# Binder variants against the DsbD N-terminal domain

The target was the N-terminal domain of a thiol:disulfide interchange protein, DsbD, from Bacteroidota. DsbD proteins pass reducing power across the bacterial inner membrane. Every structure and outcome here was computed by a prediction model; none has been tested at the bench.

Target sequence: MHRSILSMLFTVAVASLYGGSPIHWSFATKEGVNGQNYLALRAVCDEGWHFYALTLPREDGPLPTMITVAPSPQFTSGTIIEPHAIEVEDPNFQMLVRYHGHDAEFLVPIERLGKDAFNVTGNVMYMCCNDKTCLPPVTVEFSVPFPAVK

The site joined several loops to two strand residues, M95 and M127. The loop from R58 to P64 had an acidic patch, E59 and D60, beside the nonpolar P62, L63 and P64. N92 and F93 lay in a second loop, and K132 to P137 formed a third, mostly nonpolar towards its end.

The binder was a 71-residue minibinder that met this site mainly through strands 4, 5 and 6.

Starting design: MTFRVRVRGDRVTVRVYEDGDLVVEVTVPSDVRRRFIWVERGDYDYMIVLKRDDDDPDRFRVRVRRFPIPQ

Modelled complex:
């Protein structure tokens, strides 16, 4: 035991503890009725885990989810369409909150301003909890290609 | 766990104590309406939410929560 192997193990263990999230995001294009284009942001939650809605009943509690779409001359973006959130008393905060569990998909209307391909970039910042604890806020970046038309 | 909040000039300071020992001290500009702060200290994460008082714009309300660091 003459080597500082322990310090290397601590470094790896700390990185591993903060590397995963119980909320799994994916990002894609989606086409709706009448050919409307969307950015789809989908969250799949591990059992018992939830993350918070875009708006909350109180401001002194958990961090609401924030979806940011970077502006671009190649498209405009519309108001985020949020799925139904569960309104419930949160044991971690002893207050009424709105949150999502299981599966939640947010849609951002995207209107292209030309025929060329472009990327829609941005991020999602969120925090998550189960019935007993909460984790640090996480930011997930996305870049979703929209193909050229024609 | 106990905490103190103090506004001095353009700054707001939150101090968190465990068993009389100062474990977290954070200072932020007082010109914000709300600030969410997450700080790892020892075996715990500390969540600090500062919010400007609805009735007194010169005061801040604070909520402090302690979470064990996940295994």
């Amino acid at each position: 035991m003459h080597r500082s192997i322990l310090s290397m193990l601590f470094t790896v263990a700390v990185a591993s503890l903060y590397g995963g999230s119980p909320i799994h995001w994916s990002f894609a294009t989606k086409e709706g009725v009448n050919g409307q284009n969307y950015l789809a942001l989908r969250a799949v939650c591990d059992e018992g885990w939830h993350f918070y809605a875009l708006t909350l009943p109180r401001e002194d509690g958990p961090l609401p989810t924030m979806i940011t779409v970077a502006p671009s001359p190649q498209f405009t973006s519309g108001t985020i369409i949020e799925p139904h959130a569960i309104e419930v008393e949160d044991p971690n905060f002893q207050m009424l909150v709105r949150y999502h569990g299981h599966d939640a998909e947010f849609l951002v209307p995207i209107e292209r301003l030309g025929k060329d391909a472009f990327n829609v970039t941005g991020n999602v910042m969120y925090m998550c909890c189960n019935d007993k604890t909460c984790l640090p806020p996480v930011t997930v970046e996305f870049s979703v290609p929209f193909p050229a038309v024609k | 766990m106990t905490f103190r909040v103090r506004v001095r000039g353009d700054r707001v300071t939150v101090r968190v104590y465990e068993d009389g020992d100062l474990v977290v001290e954070v200072t932020v500009p007082s010109d914000v309406r709300r600030r969410f702060i997450w700080v790892e200290r020892g075996d715990y994460d500390y969540m600090i939410v500062l919010k400007r008082d609805d009735d007194d714009p010169d005061r801040f309300r604070v909520r402090v929560r302690r979470f064990p660091i996940p295994q």

## 1. F36M, W38S, F67W

On the binder's strand 4, F36 sat against the target's P62, L63, M127 and P137, and W38 covered C134 to P137. On strand 6, F67 touched T133 and C134. The triple variant's predicted binding to the target underperformed the running best by a wide margin, so the starting design stayed in place. The model could not place the variant reliably, leaving no new contacts to read. Swapping the broad W38 for a small serine may have cost nonpolar cover, but the three mutations were not separated.

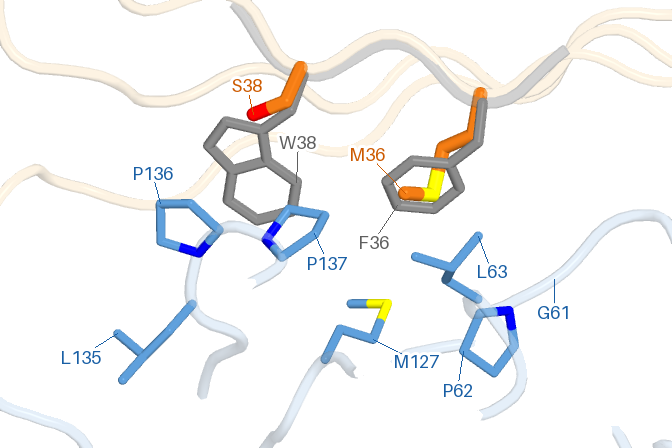
F36M and W38S, laid onto the earlier design's pose, near L63, M127 and L135 to P137 (old side chains gray, new ones orange, target residues blue). Only one of the repeated predictions is pictured each time, with dashes for its possible hydrogen bonds; the text counts only contacts that most of the models share.

## 2. F36L, F67L

The same two phenylalanines, with the contacts just described, both became leucine. It is the F36L, F67L variant whose binding to the target is assessed here, and that binding was predicted to be weaker than that of the running best, which did not change. L36 kept only M127 and P137, L67 kept only C134, and the binder's R34 no longer lay against E59. Two smaller side chains probably covered less of the target between them.

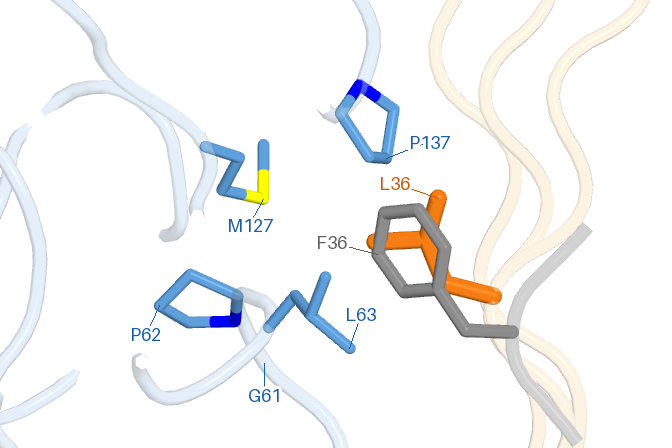
F36L beside the target's P62, L63, M127 and P137.

## 3. K51R, R65V

K51, on strand 5, lay against the target's E59 and D60. R65, on strand 6, reached the backbone of N92 with a side-chain hydrogen bond. With K51R and R65V, the predicted affinity of the binder for the target rose, and both mutations were carried forward. R51 only grazed E59, and V65 made slight contact with N92 and F93. M47 gained G61, R63 settled against D60 and F67 gained N92, while R34 lost hydrogen bonds to the backbone of G61 and P62. The contacts do not settle the cause, though a nonpolar valine plausibly suits the neighborhood of F93.

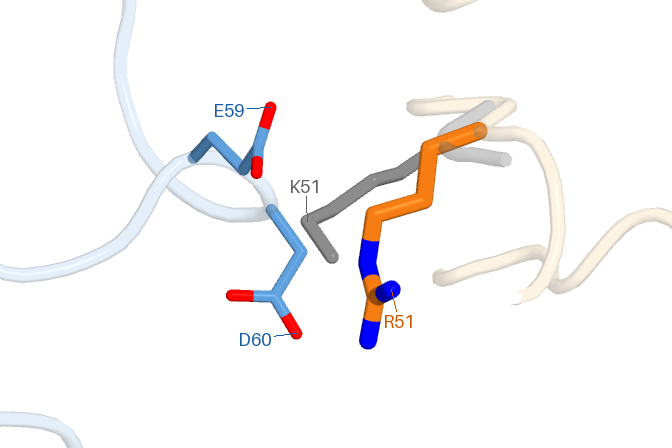
K51R near the target's acidic E59 and D60.

## 4. R4E, M47W, F67L

R4, on strand 1, had no lasting contact with the target. M47, on strand 5, touched G61, F93 and M127, and F67 touched N92, F93, T133 and C134. Once this variant was adopted, the binder was predicted to bind the target more tightly, and all three mutations were carried forward. W47 now covered L63, F93, M127 and P137, and its side chain hydrogen-bonded to the backbone of G61. L67 kept only C134, F36 gave up M127 and P137, and E4 still touched nothing. The large aromatic W47 likely suited this nonpolar patch, although the variant did not isolate it.

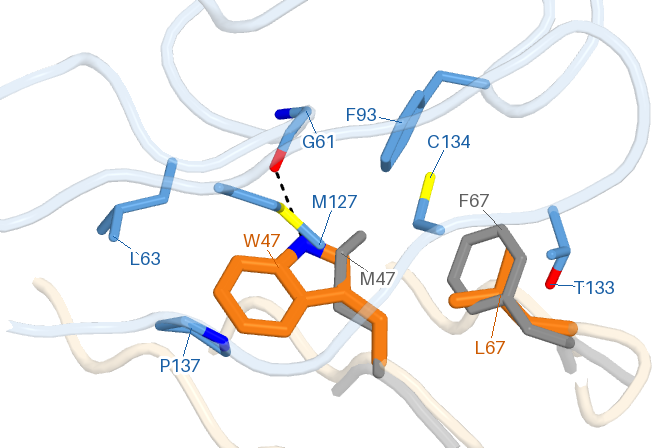
M47W and F67L among the target's G61, L63, F93, M127 and C134.

## 5. R33N, F36Y

R33, in a binder loop, formed a salt bridge with the target's E59, and F36 now rested on L63 alone. The R33N, F36Y variant's predicted binding to the target fell far short of the running best, which was kept. N33 found no lasting partner, Y36 still met L63, and the whole binder sat differently on the target. Losing a positive charge opposite E59 is a likely contributor.

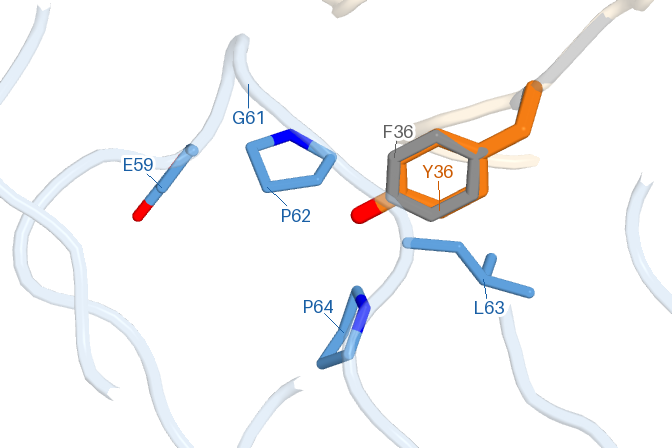
F36Y near the target's L63, with the old binder laid onto the new pose.

## 6. F3H, D45N

F3, on strand 1, and D45, on strand 5, both lay clear of the target. It is the F3H, D45N variant whose binding to the target is assessed here, and that binding was predicted to be stronger than that of the running best; both mutations were carried forward. Neither new residue touched the target. The one recorded change was that R63's side-chain hydrogen bond moved from the backbone of F93 to that of D60. The contacts do not explain the gain.

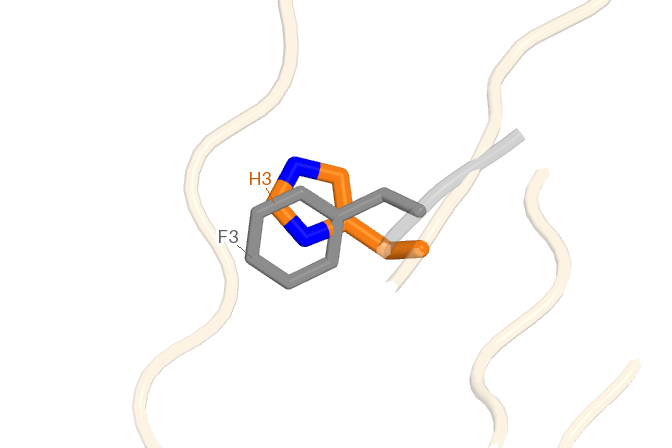
F3H, with no target residue close enough to be drawn.

## 7. R33P, W38F, E40I

R33 held its salt bridge with E59, W38 covered M127 and C134 to P137, and E40, also on strand 4, brushed P136. With R33P, W38F and E40I, the predicted affinity of the binder for the target fell sharply, and the running best stood. F38 reached only L135 and P136, P33 moved against S7, and I40 touched nothing. R34 picked up a salt bridge with E59. The smaller ring at 38 probably left part of the nonpolar surface uncovered.

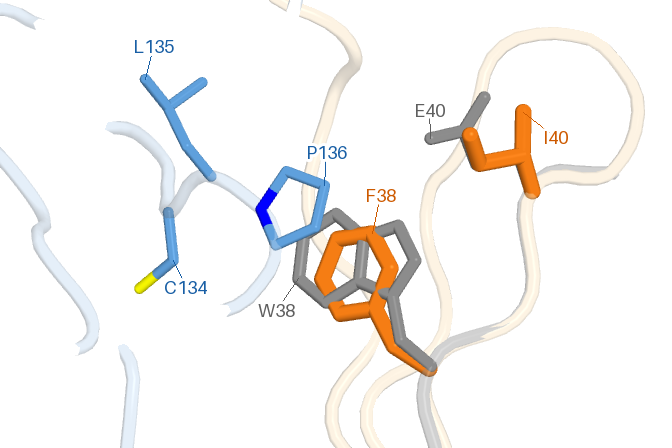
W38F and E40I near C134, L135 and P136, with the old binder laid onto the new pose.

## 8. R63Q, L67D

R63, on strand 6, paired with the target's D60 through a salt bridge and a side-chain hydrogen bond to its backbone. It also lay against M95, despite the like charge of nearby R58. L67 touched N92 and C134. Once R63Q and L67D were adopted, the binder was predicted to bind the target far more loosely, and neither was kept. No reliable placement came out. Glutamine cannot replace arginine's charge opposite D60, which may be part of the reason.

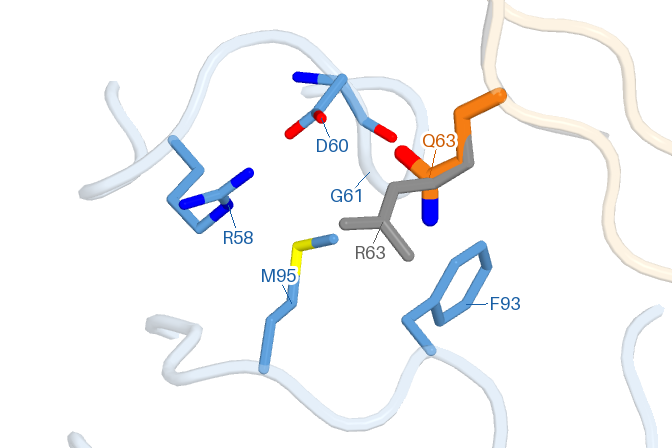
R63Q, laid onto the earlier design's pose, near R58, D60 and M95.

## 9. R34Q, E40R

R34, on strand 4, lay against the target's E59 and hydrogen-bonded to its backbone, while E40 brushed P136. The R34Q, E40R variant's predicted binding to the target underperformed the running best by a wide margin, and the running best was retained. The binder took up a different position: Q34 made only slight contact with N92 and K132, R40 touched nothing, and R63 lost its hydrogen bond to the backbone of D60. An uncharged residue at 34 is probably a poorer match for E59.

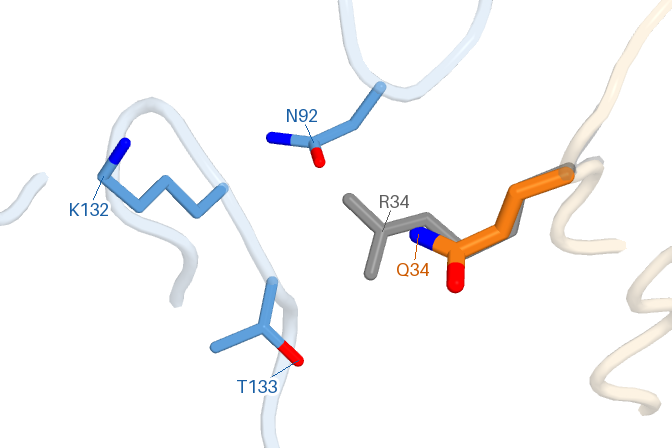
R34Q near N92, K132 and T133, with the old binder laid onto the new pose.

## 10. W47R, P70D

W47 covered L63, F93, M127 and P137 and hydrogen-bonded to the backbone of G61. P70, in a loop near the binder's end, touched T133 and L135. It is the W47R, P70D variant whose binding to the target is assessed here, and that binding was predicted to be far weaker than that of the running best, which stayed. The model found no dependable placement. Two charged side chains in place of nonpolar contacts were probably a poor fit.

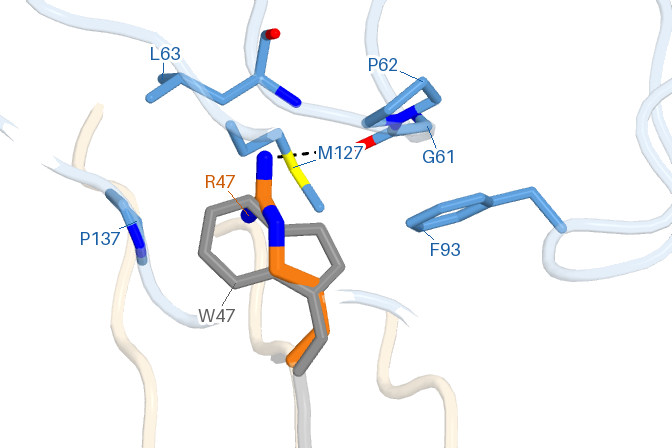
W47R near G61, L63, F93, M127 and P137.

## 11. W47A, V65R

W47 had the contacts just given, and V65 lay against F93. With W47A and V65R, the predicted affinity of the binder for the target fell, and the running best was unchanged. A47 kept only F93. R65 gained hydrogen bonds to Q94 and to the backbone of N92, and the binder shifted on the target. The new polar contacts probably did not make up for the tryptophan's lost surface.

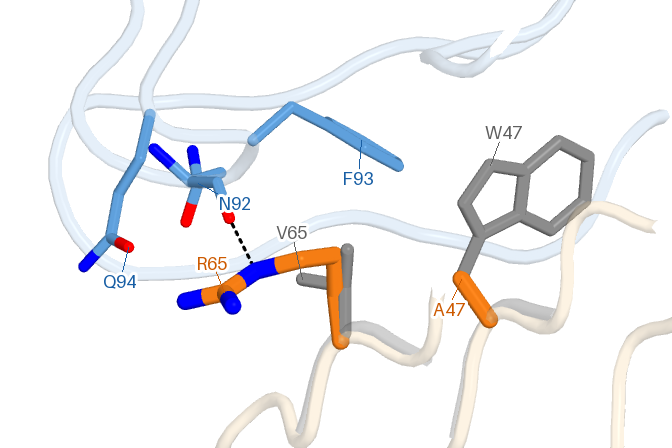
W47A and V65R near N92, F93 and Q94, with the old binder laid onto the new pose.

## 12. V49S, R51L, R63P

V49, on strand 5, sat against D60, R51 grazed E59 and D60, and R63 held its salt bridge with D60. Once the three mutations were adopted, the binder was predicted to bind the target more loosely, and none was kept. S49 hydrogen-bonded to the backbone of D60 and G61, and L51 lay against E59. P63 still touched D60, but without a charge; R61 formed a salt bridge there instead. Removing two positive charges near E59 and D60 likely hurt.

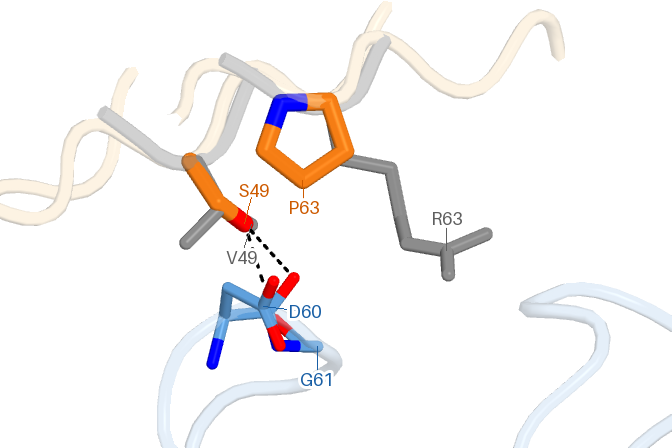
V49S and R63P near D60 and G61, with the old binder laid onto the new pose.

## 13. R33K, R63G, L67K

R33 and R63 held salt bridges with E59 and D60, and L67 touched N92 and C134. The triple variant's predicted binding to the target underperformed the running best by a wide margin, so the running best remained. The model again offered no trustworthy placement. Glycine at 63 has no side chain to pair with D60, a plausible but unisolated cause.

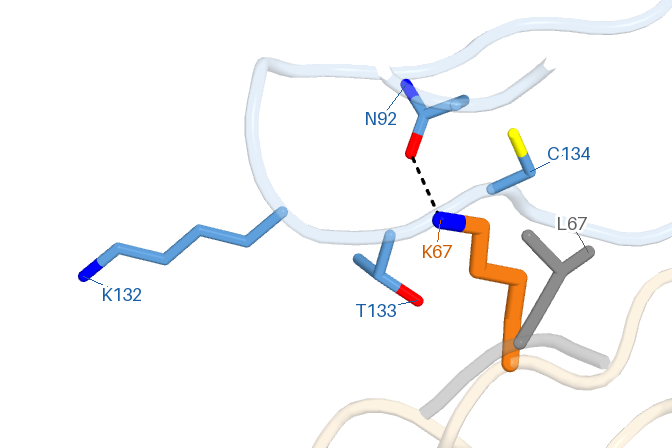
L67K near N92, K132, T133 and C134.

## 14. V65L, P70D

V65 lay against F93, and P70 against T133 and L135. It is the V65L, P70D variant whose binding to the target is assessed here, and that binding was predicted to be weaker than that of the running best, which was kept. L65 touched both N92 and F93, but D70 lost its contacts and W38 lost M127. A charged aspartate probably suited the nonpolar L135 less well than proline did.

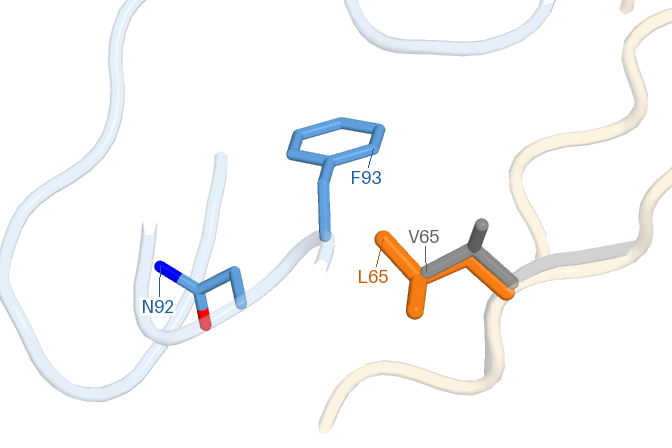
V65L beside N92 and F93.

## 15. F36M, W38F, R51N

F36 rested on L63, W38 spanned M127 and C134 to P137, and R51 grazed E59 and D60. With these mutations, the predicted affinity of the binder for the target fell sharply, and the running best held. M36 gained P62, F93 and M127, and N51 hydrogen-bonded to the backbone of E59. F38, however, kept only P136, and the repositioned W47 lost both L63 and its hydrogen bond to G61. The smaller ring at 38 again probably covered too little.

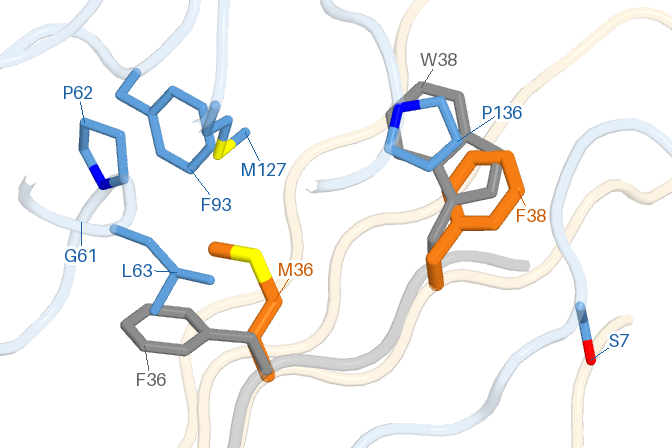
F36M and W38F near L63, F93, M127 and P136, with the old binder laid onto the new pose.

## 16. R33Y, R51Y, L67F

R33 held its salt bridge with E59, R51 grazed E59 and D60, and L67 touched N92 and C134. Once this variant was adopted, the binder was predicted to bind the target more loosely, and the running best was retained. Y33 hydrogen-bonded to E59, Y51 lay against D60, and F67 added F93. R34, though, no longer lay against E59. Tyrosine brings no positive charge to this acidic patch, which may outweigh the added contacts.

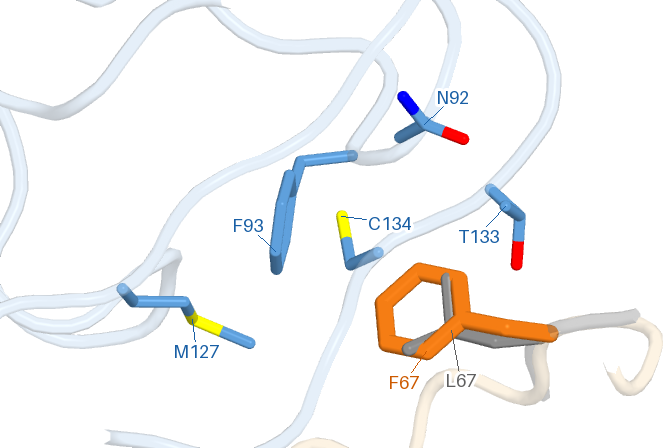
L67F near N92, F93, M127 and C134, with the old binder laid onto the new pose.

## The best design

The best design overall was the one from section 6, carrying F3H, R4E, D45N, M47W, K51R, R65V and F67L. Its binding was predicted to be far stronger than the starting design's, with a confidently modelled interface.

Final design: MTHEVRVRGDRVTVRVYEDGDLVVEVTVPSDVRRRFIWVERGDYNYWIVLRRDDDDPDRFRVRVVRLPIPQ

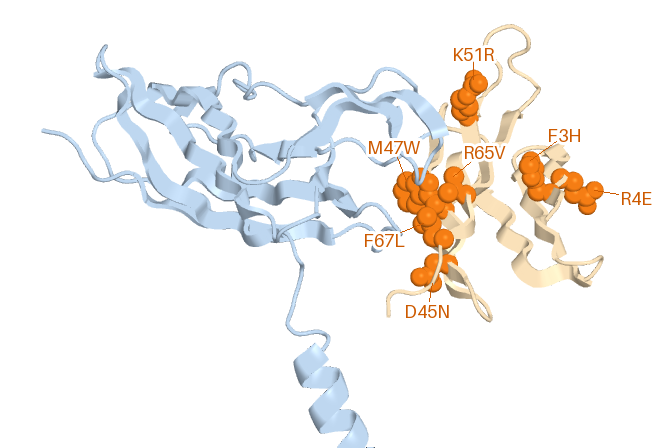
The whole final complex, target pale blue and binder pale orange, with the side chains that differ from the start as orange spheres.

## What this target wants from a binder

The predictions favor positive charge facing the target's acidic loop. R33 and R34 served E59, and R63 served D60; every variant that replaced one of them fared worse, though always alongside other mutations. Even lysine at 33 came with a poor result, in company that obscures its own effect.

They also favor broad aromatic side chains over the nonpolar surface. W38 covered M127 to P137, and both serine and phenylalanine there accompanied large losses. W47 bridged L63, F93, M127 and P137; it arrived in an improved variant, and alanine or arginine in its place accompanied losses. F36 is best left alone, since leucine, methionine and tyrosine all appeared in weaker variants.

Smaller nonpolar residues look sufficient at the edge. V65 suited F93, and P70 met T133 and L135. Leucine at 67 appeared in both a weaker and a stronger variant, so its own value is unclear, but aspartate and lysine there accompanied large losses. The main things to avoid are charged residues at 47, 67 and 70, and the loss of arginine opposite E59 and D60. The gain that came with F3H and D45N, away from the interface, remains unexplained.